Side-chain swaps in a minibinder against a streptococcal HAD superfamily hydrolase

The starting design is a helical minibinder of 75 residues, set against a strand and neighboring helices of a HAD superfamily hydrolase from Streptococcus. All structures and binding outcomes here are predicted rather than measured.

Target sequence: MRDIKLIVSDIDGTVLDKEHQLDSRLRADLEKLSQQEIPFCLASARSPLGIHPIQEELGLQAPLVAYNGALIGQFQDQTFDILHDIPIQAQDVERLVYLIEENFPEIAIGIYAGKDWHVAERNQWIDLEANITGEIPILTTFKSFLAEKIPVHKFLLIGEEKDIAHLLAFLQEEDFPETAFYLSKANYLEITNRSVSKAHALEILAAIYGLSLEQTLAFGDHFNDLPMLQAAGIGVAMGNAPQAVQDAADQVTADNSQNGVSLYLENFLLADTL

Starting binder sequence: GKREKITAYLLKAGMSPEQVEKFFERLELEAKGGQENIYDFFSYGWEDDEQEALYEALADPEALQLIIELWEELK

Folding the sequences together gives this model.
Amino acid sequence: MRDIKLIVSDIDGTVLDKEHQLDSRLRADLEKLSQQEIPFCLASARSPLGIHPIQEELGLQAPLVAYNGALIGQFQDQTFDILHDIPIQAQDVERLVYLIEENFPEIAIGIYAGKDWHVAERNQWIDLEANITGEIPILTTFKSFLAEKIPVHKFLLIGEEKDIAHLLAFLQEEDFPETAFYLSKANYLEITNRSVSKAHALEILAAIYGLSLEQTLAFGDHFNDLPMLQAAGIGVAMGNAPQAVQDAADQVTADNSQNGVSLYLENFLLADTL
Amino acid sequence: GKREKITAYLLKAGMSPEQVEKFFERLELEAKGGQENIYDFFSYGWEDDEQEALYEALADPEALQLIIELWEELK
Repeated sequence: MRDIKLIVSDIDGTVLDKEHQLDSRLRADLEKLSQQEIPFCLASARSPLGIHPIQEELGLQAPLVAYNGALIGQFQDQTFDILHDIPIQAQDVERLVYLIEENFPEIAIGIYAGKDWHVAERNQWIDLEANITGEIPILTTFKSFLAEKIPVHKFLLIGEEKDIAHLLAFLQEEDFPETAFYLSKANYLEITNRSVSKAHALEILAAIYGLSLEQTLAFGDHFNDLPMLQAAGIGVAMGNAPQAVQDAADQVTADNSQNGVSLYLENFLLADTL
Repeated sequence: GKREKITAYLLKAGMSPEQVEKFFERLELEAKGGQENIYDFFSYGWEDDEQEALYEALADPEALQLIIELWEELK
């Protein structure tokens, strides 16, 4: 049995069910883990402000992994301290803004820098995303934003599906060797530094705590969690994960709707507290 | 070849011919560019019925391997 000292978990489909309900036992279990000095870190595509309410509901003080690993930080009394980041190259940020504004004026541009979401205007796409996430964007002009030279961690580009597909094809013809582009929905294009991944974030978190990967445990439920699950000392797939993800993980726990995270913790990490 | 075998797996898993065509269009677009992570390709951008069929096809190790190999060839 491995001596686990760090736990990293995805949010959607893992600690949250499809109804966006938290595992009902998890807060109490995480308090017991905190007493054992085992941090439980949430990892997500969300911004720090999108993750923080879930941390508060779970009583978590540990670092969080935002933007799928582009930003690792910690809230202390509403102040967000950055522990590690992998920003998009500054010249790529500038080039992306200019190319998109010039060639795709119908596509809404969102820029995430640290915890903050920056937009040039409120429109139907920005309002849709704000309603989904509960986040409030900061209005700016991108000319003035770029002049501030602050590190950018993610772009979110929202528009009609055909316009987003055209944008992706256009950007693939441009030379962006240090950036990655992926569709999070048919009408959503996301951009991060090419080296960003949850698996890389797990390595960074382990290093921050002075731990080897063998001392880590990870929970996840999607194919994009699989590299993190395989890198962890123990990779635990949720019962709602695709079969291929379950087969490749070290262990499988119950479905998220059956409190799979808390069930695993109670059976394998907290059993000795009885 | 690989495309024909992958098509057979996707159709068997419940994709329509139109959905299979969209699968290959996305795969060619996303593999050729700056995106290096095929797992993000599997995870995002699919309608619910497409996602279900894709995950059913990927449960077969041969289908998974063939798609990964095609991705690497197109990258």

Binder residues Y39, F42, Y55 and L58 gather around target F223, while binder S43 hydrogen-bonds to the backbone of target F223 and N224. Binder E30, Q35 and Y44 lie along the target strand from F181 to S184, and binder L29 rests on target L168 and A169. Each candidate carries swaps in the binder and is compared with the reference, the best design so far.

The first candidate, S43A+L58A, removes the hydroxyl of S43 in helix 3 and shortens L58, which meets target F223 from helix 4. Applied to this binder, the pair yields a looser predicted complex. A43 touches target H222 and N224 without the backbone hydrogen bonds, and A58 hardly reaches F223. Either loss could be responsible.

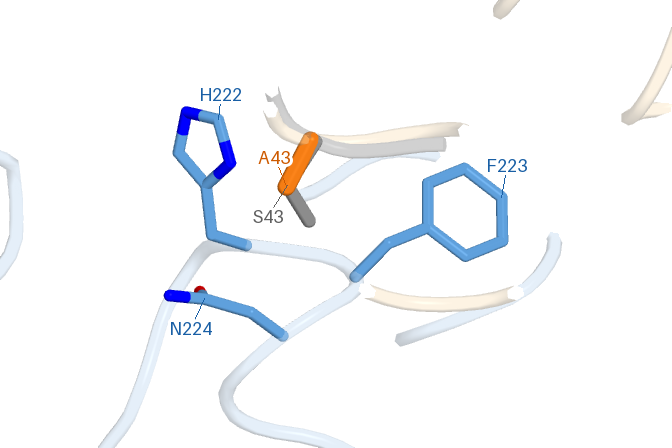
S43A beside target H222, F223 and N224, with the old side chain gray, the new one orange and target residues blue. Each close-up shows one of several predicted models, with close polar atoms joined by dashes; the text goes by what most predictions agree on, which may be fewer bonds.

L64H replaces a helix 5 leucine that grazes target A244. If it is introduced, binding is predicted to weaken. H64 only brushes target F223 and A244, while binder G34 and Q35 lose contact with target R194 and F181, respectively. The local contacts do not explain the result.

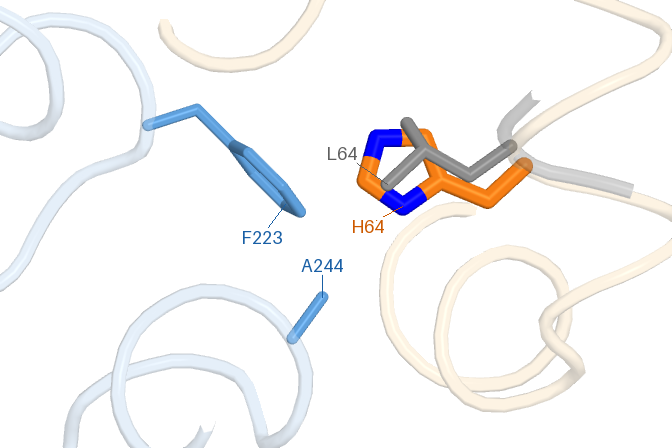
L64H near target F223 and A244.

D40L replaces a helix 3 aspartate in marginal contact with target N224. Owing to this swap, the modelled complex strengthens, and the candidate becomes the reference. L40 lies against target Y182 and N224. An uncharged side chain probably suits the tyrosine ring better than a carboxylate, which is costly to withdraw from water.

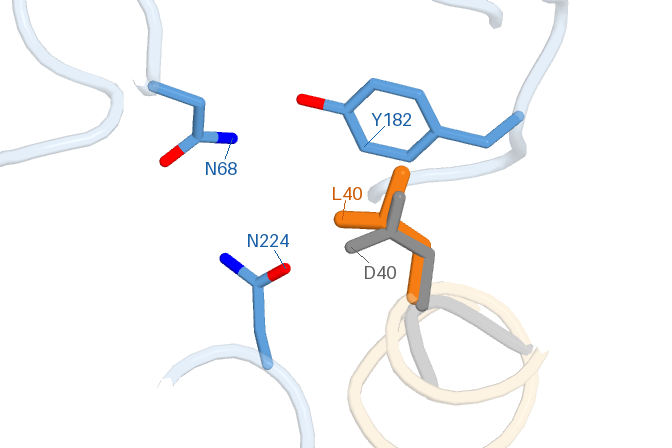
D40L with target N68, Y182 and N224.

F42Y adds a hydroxyl to the helix 3 ring that rests on target F223. This variant's predicted engagement with the target fades. Y42 still meets F223, though binder L29 loses target L168. The hydroxyl may be poorly accommodated in this nonpolar cluster.

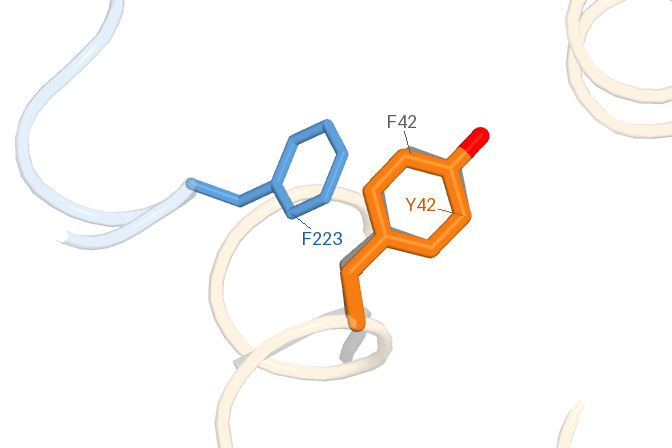
F42Y beside target F223.

S43W puts tryptophan in place of the serine bonded to the backbone of target F223 and N224. The swap yields a far looser binder in prediction. No reliable bound arrangement emerges, so new contacts cannot be described. An indole is probably too large for a site so close to the target's main chain.

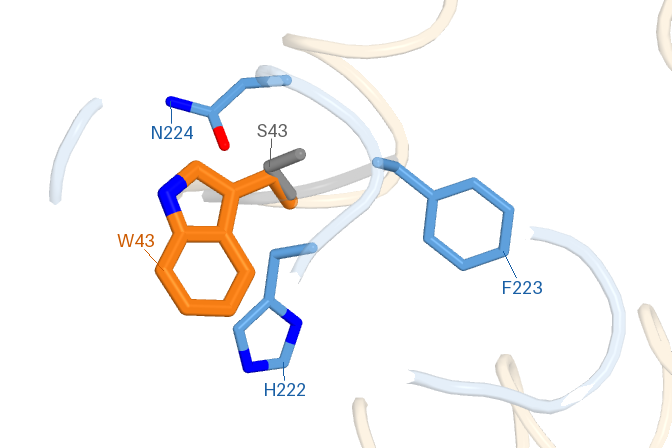
S43W with target H222, F223 and N224.

Q35V+L40E changes a loop glutamine that now has no stable target contact, along with the leucine on target Y182 and N224. If both swaps are introduced, binding is expected to weaken. V35 skims target F181 and Y182, while E40 leaves Y182 and scarcely reaches N224. This fits the earlier disadvantage of an acid at position 40, although the valine may contribute.

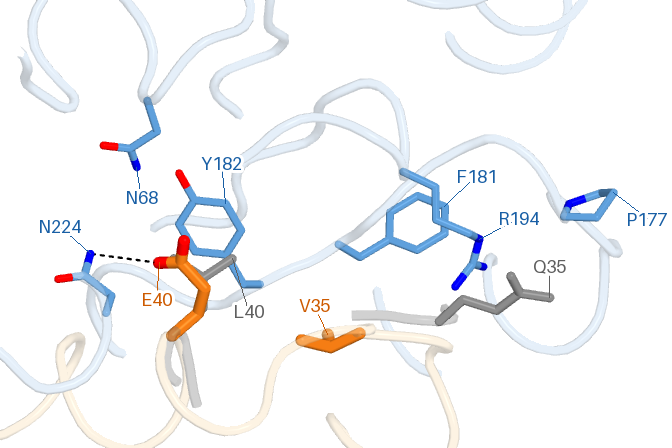
Q35V+L40E with target residues including F181, Y182 and N224.

G33L+L40N alters a loop glycine at the edge of target Q172 and, again, the leucine on target Y182 and N224. With these swaps, the modelled complex stays about as strong as before, and neither is kept. L33 nestles among target L168, L171, Q172 and F181, and N40 retains Y182. Both swaps may be neutral, or a gain at one may offset a loss at the other.

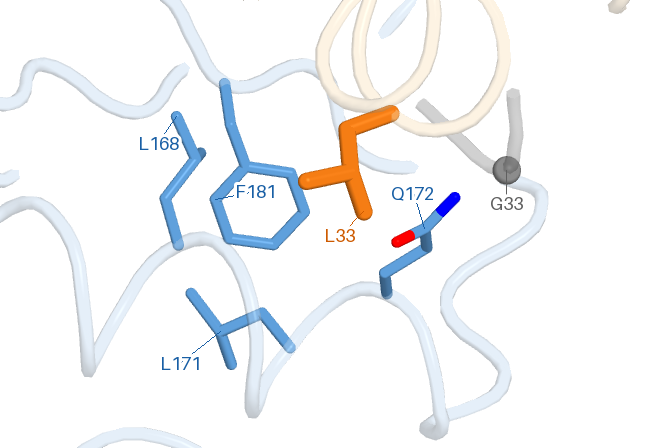
G33L among target L168, L171, Q172 and F181.

L40M+Y55D exchanges the same leucine and the helix 4 tyrosine lying on target F223 and P242. The variant's predicted engagement intensifies greatly, and it becomes the reference. M40 holds target Y182, while D55 keeps P242, gives up F223 and hydrogen-bonds to target H222. Binder Q35 also gains a bond to the backbone of target F181. A carboxylate is a plausible partner for the histidine, but neither swap is tested alone, so the credit cannot be divided.

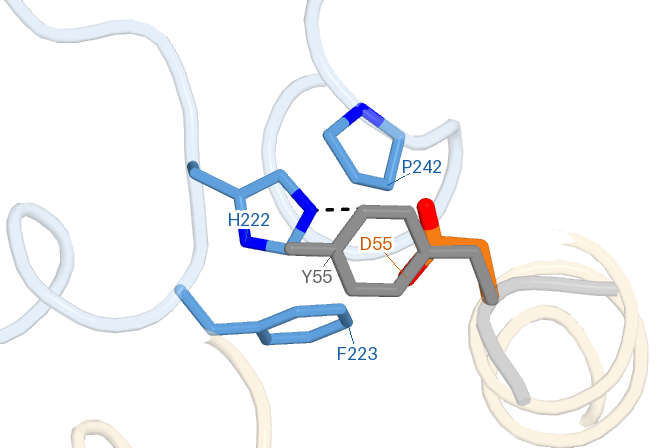
Y55D with target H222, F223 and P242.

L29D+Q51R replaces the helix 2 leucine that covers target L168, A169 and Q172, and a helix 4 glutamine just within reach of target H222. Applied to the reference, it yields a much looser predicted binder. R51 settles against H222, but D29 retains only L168, and binder Q35 separates from target F181. Placing a charge on a largely nonpolar patch is a likely cost.

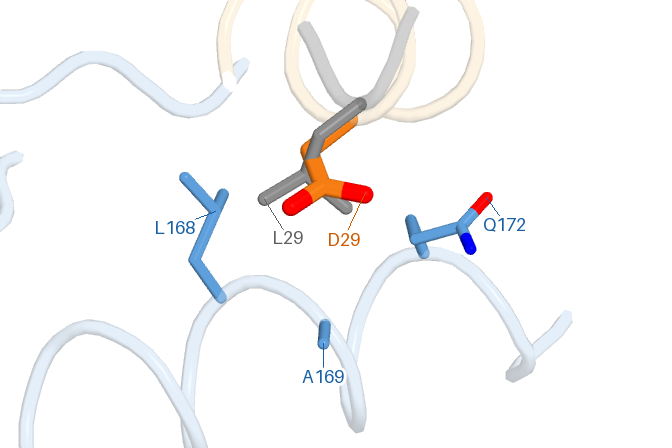
L29D beside target L168, A169 and Q172.

L29E changes that leucine on the target helix by itself. If it is introduced, predicted binding weakens sharply. E29 preserves the backbone hydrogen bond to target Q172 but none of the packing, and binder Q35 and S43 lose their bonds to target F181 and F223, respectively. Together, the two acidic variants suggest that position 29 needs a hydrophobic side chain.

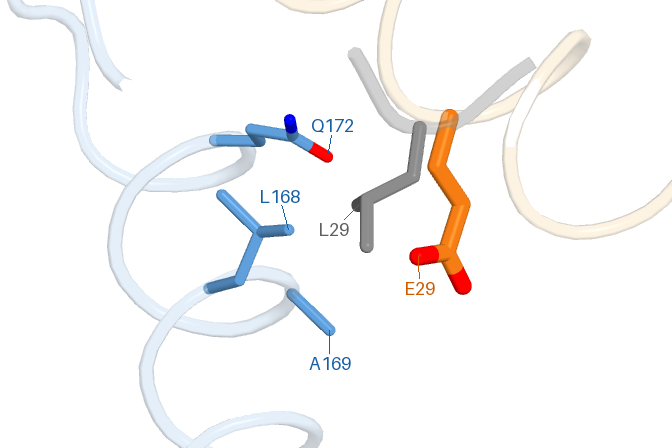
L29E beside target L168, A169 and Q172.

G45D+L58I alters a loop glycine that skirts target L183 through A186, and the leucine on target F223. After these swaps, the computed complex holds about as well as before, and the reference is unchanged. D45 forms a backbone-to-backbone hydrogen bond with target S184, and I58 maintains the F223 contact. Binder Q35 lets go of target F181, which may cancel any gain.

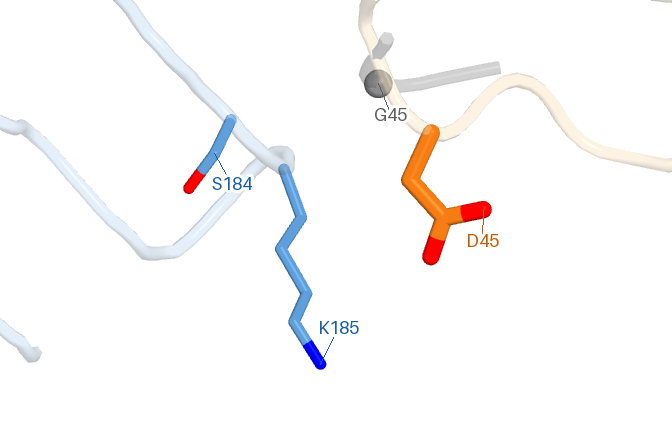
G45D near target S184 and K185, with the old binder superimposed on the new pose.

F42M+G45Q replaces the phenylalanine on target F223 and the same glycine beside the target strand. This variant's engagement is predicted to fade markedly. M42 still touches F223, and Q45 bonds to target S184 through its backbone and leans on K185, but binder S43 loses its bonds to target H222 and F223. Since the preceding candidate tolerates losing the glycine, suspicion falls on removing the ring, though glutamine's effect is not isolated.

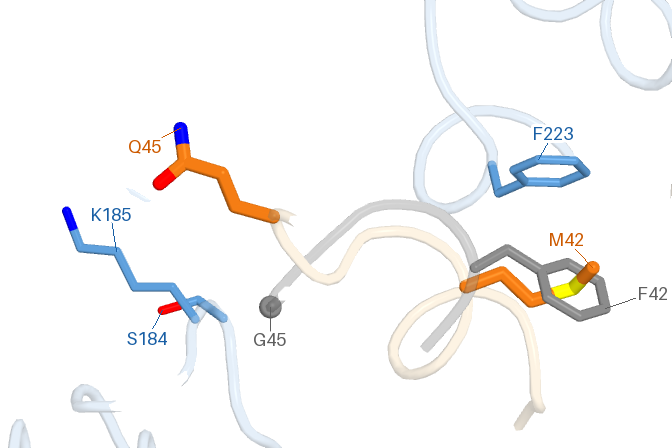
F42M+G45Q with target S184, K185 and F223, the old binder overlaid on the new pose.

Q35K+G45R changes the glutamine that contacts target A180 and bonds to the backbone of F181, together with the glycine near target S184. The pair yields a binder modelled as looser. R45 makes the backbone bond to S184, but K35 finds no lasting partner, and binder E36 loses its salt bridge to target R194. The lost contacts, or added positive charge near target K185 and R194, may account for this.

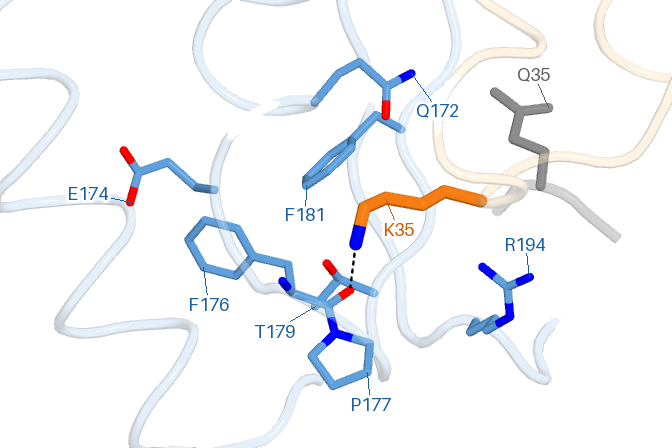
Q35K with target residues including T179, F181 and R194.

E47T removes a loop glutamate lying near the like charge of target E161. If it is introduced, binding is expected to stay about the same, and the swap is not retained. T47 has no consistent target contact. The repulsion it relieves is probably minor, perhaps because water screens it.

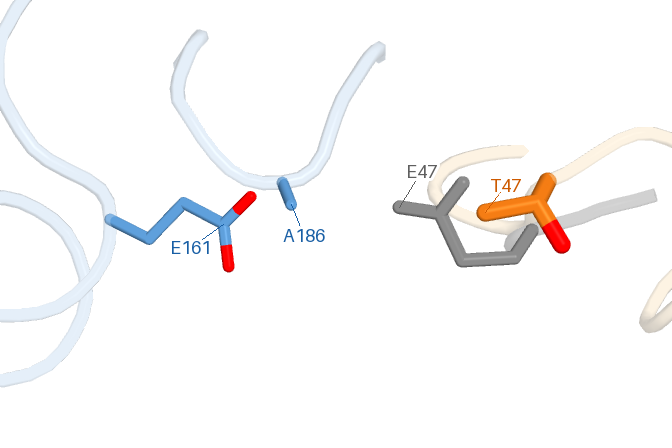
E47T near target E161 and A186.

S43T adds a methyl group to the serine, which in this reference bonds to target H222 and N224 and to the backbone of F223 and N224. With this swap, the complex keeps roughly its predicted strength, and serine stays. T43 bonds to H222 and the N224 backbone, although binder D55 loses its own bond to H222. Unlike alanine or tryptophan, threonine offers a hydroxyl on a small side chain, which appears sufficient.

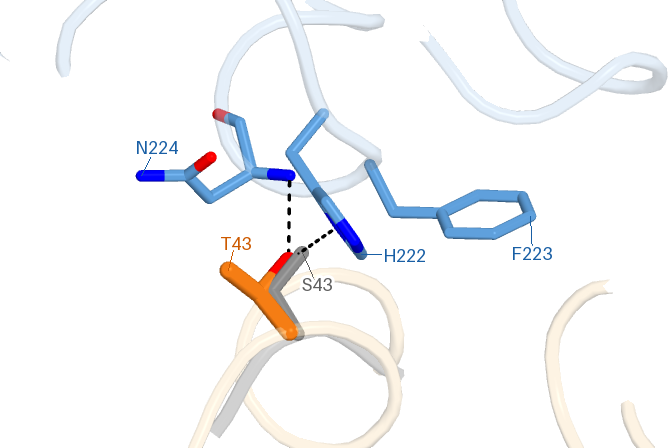
S43T with target H222, F223 and N224.

G33S+Y44F changes the loop glycine lightly touching target Q172 and R194, and the loop tyrosine that lies on target Y182, S184 and N224 and hydrogen-bonds to N224. The variant's predicted engagement intensifies, making it the reference. S33 rests on target F181 and bonds to its backbone through both main chain and side chain, while F44 keeps the ring contacts without the hydrogen bond. Better pairing with the strand may explain the gain, though removing the tyrosine hydroxyl could also help.

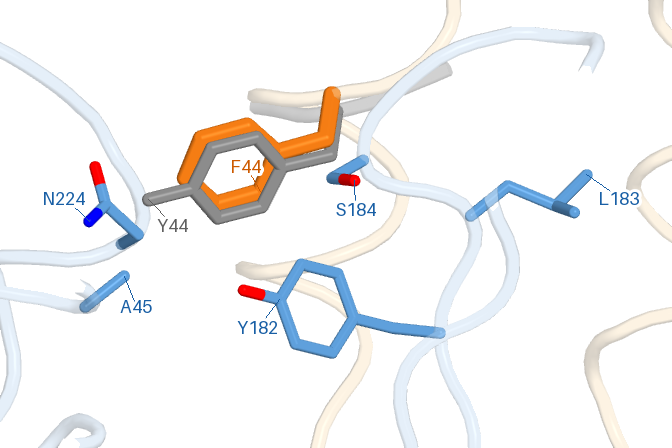
Y44F with target residues including Y182, S184 and N224.

The best design overall is G33S+D40M+Y44F+Y55D relative to the start. It is predicted to bind far better than the starting design, and its interface is modelled with confidence.

Final binder sequence: GKREKITAYLLKAGMSPEQVEKFFERLELEAKSGQENIYMFFSFGWEDDEQEALDEALADPEALQLIIELWEELK

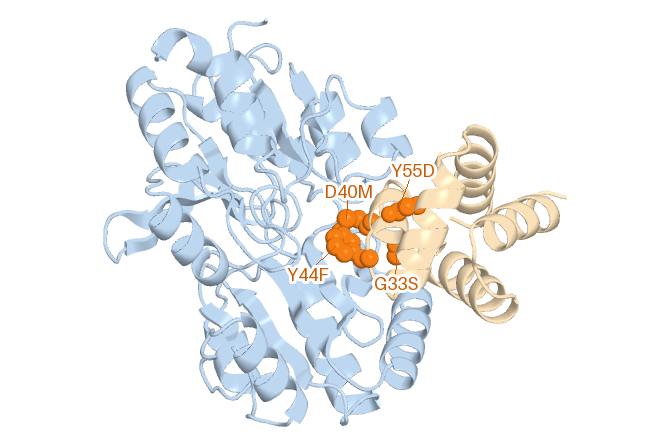
The whole final complex, with the target pale blue, the binder pale orange and side chains that differ from the start shown as orange spheres.

The predictions favor a binder with nonpolar side chains on three parts of this target: L29 on the helix bearing target A165, L168 and A169; Y39, F42 and L58 around target F223; and methionine or leucine at 40, with an aromatic ring at 44, on target Y182. Isoleucine appears tolerable at binder position 58. Short polar side chains supply hydrogen bonds alongside, with serine or threonine favored at 43, facing target H222 through N224. Binder D55 toward target H222 and binder S33 toward the backbone of target F181 are also favored, though each is supported only as part of a pair.

The predictions disfavor an acid at binder position 29 or 40, tyrosine at 42, tryptophan at 43 and histidine at 64. With less certainty, since the swaps come in pairs, they also argue against methionine at 42, alanines at 43 and 58, and replacing Q35. An added backbone bond from binder position 45 brings no net predicted gain in any candidate that makes it.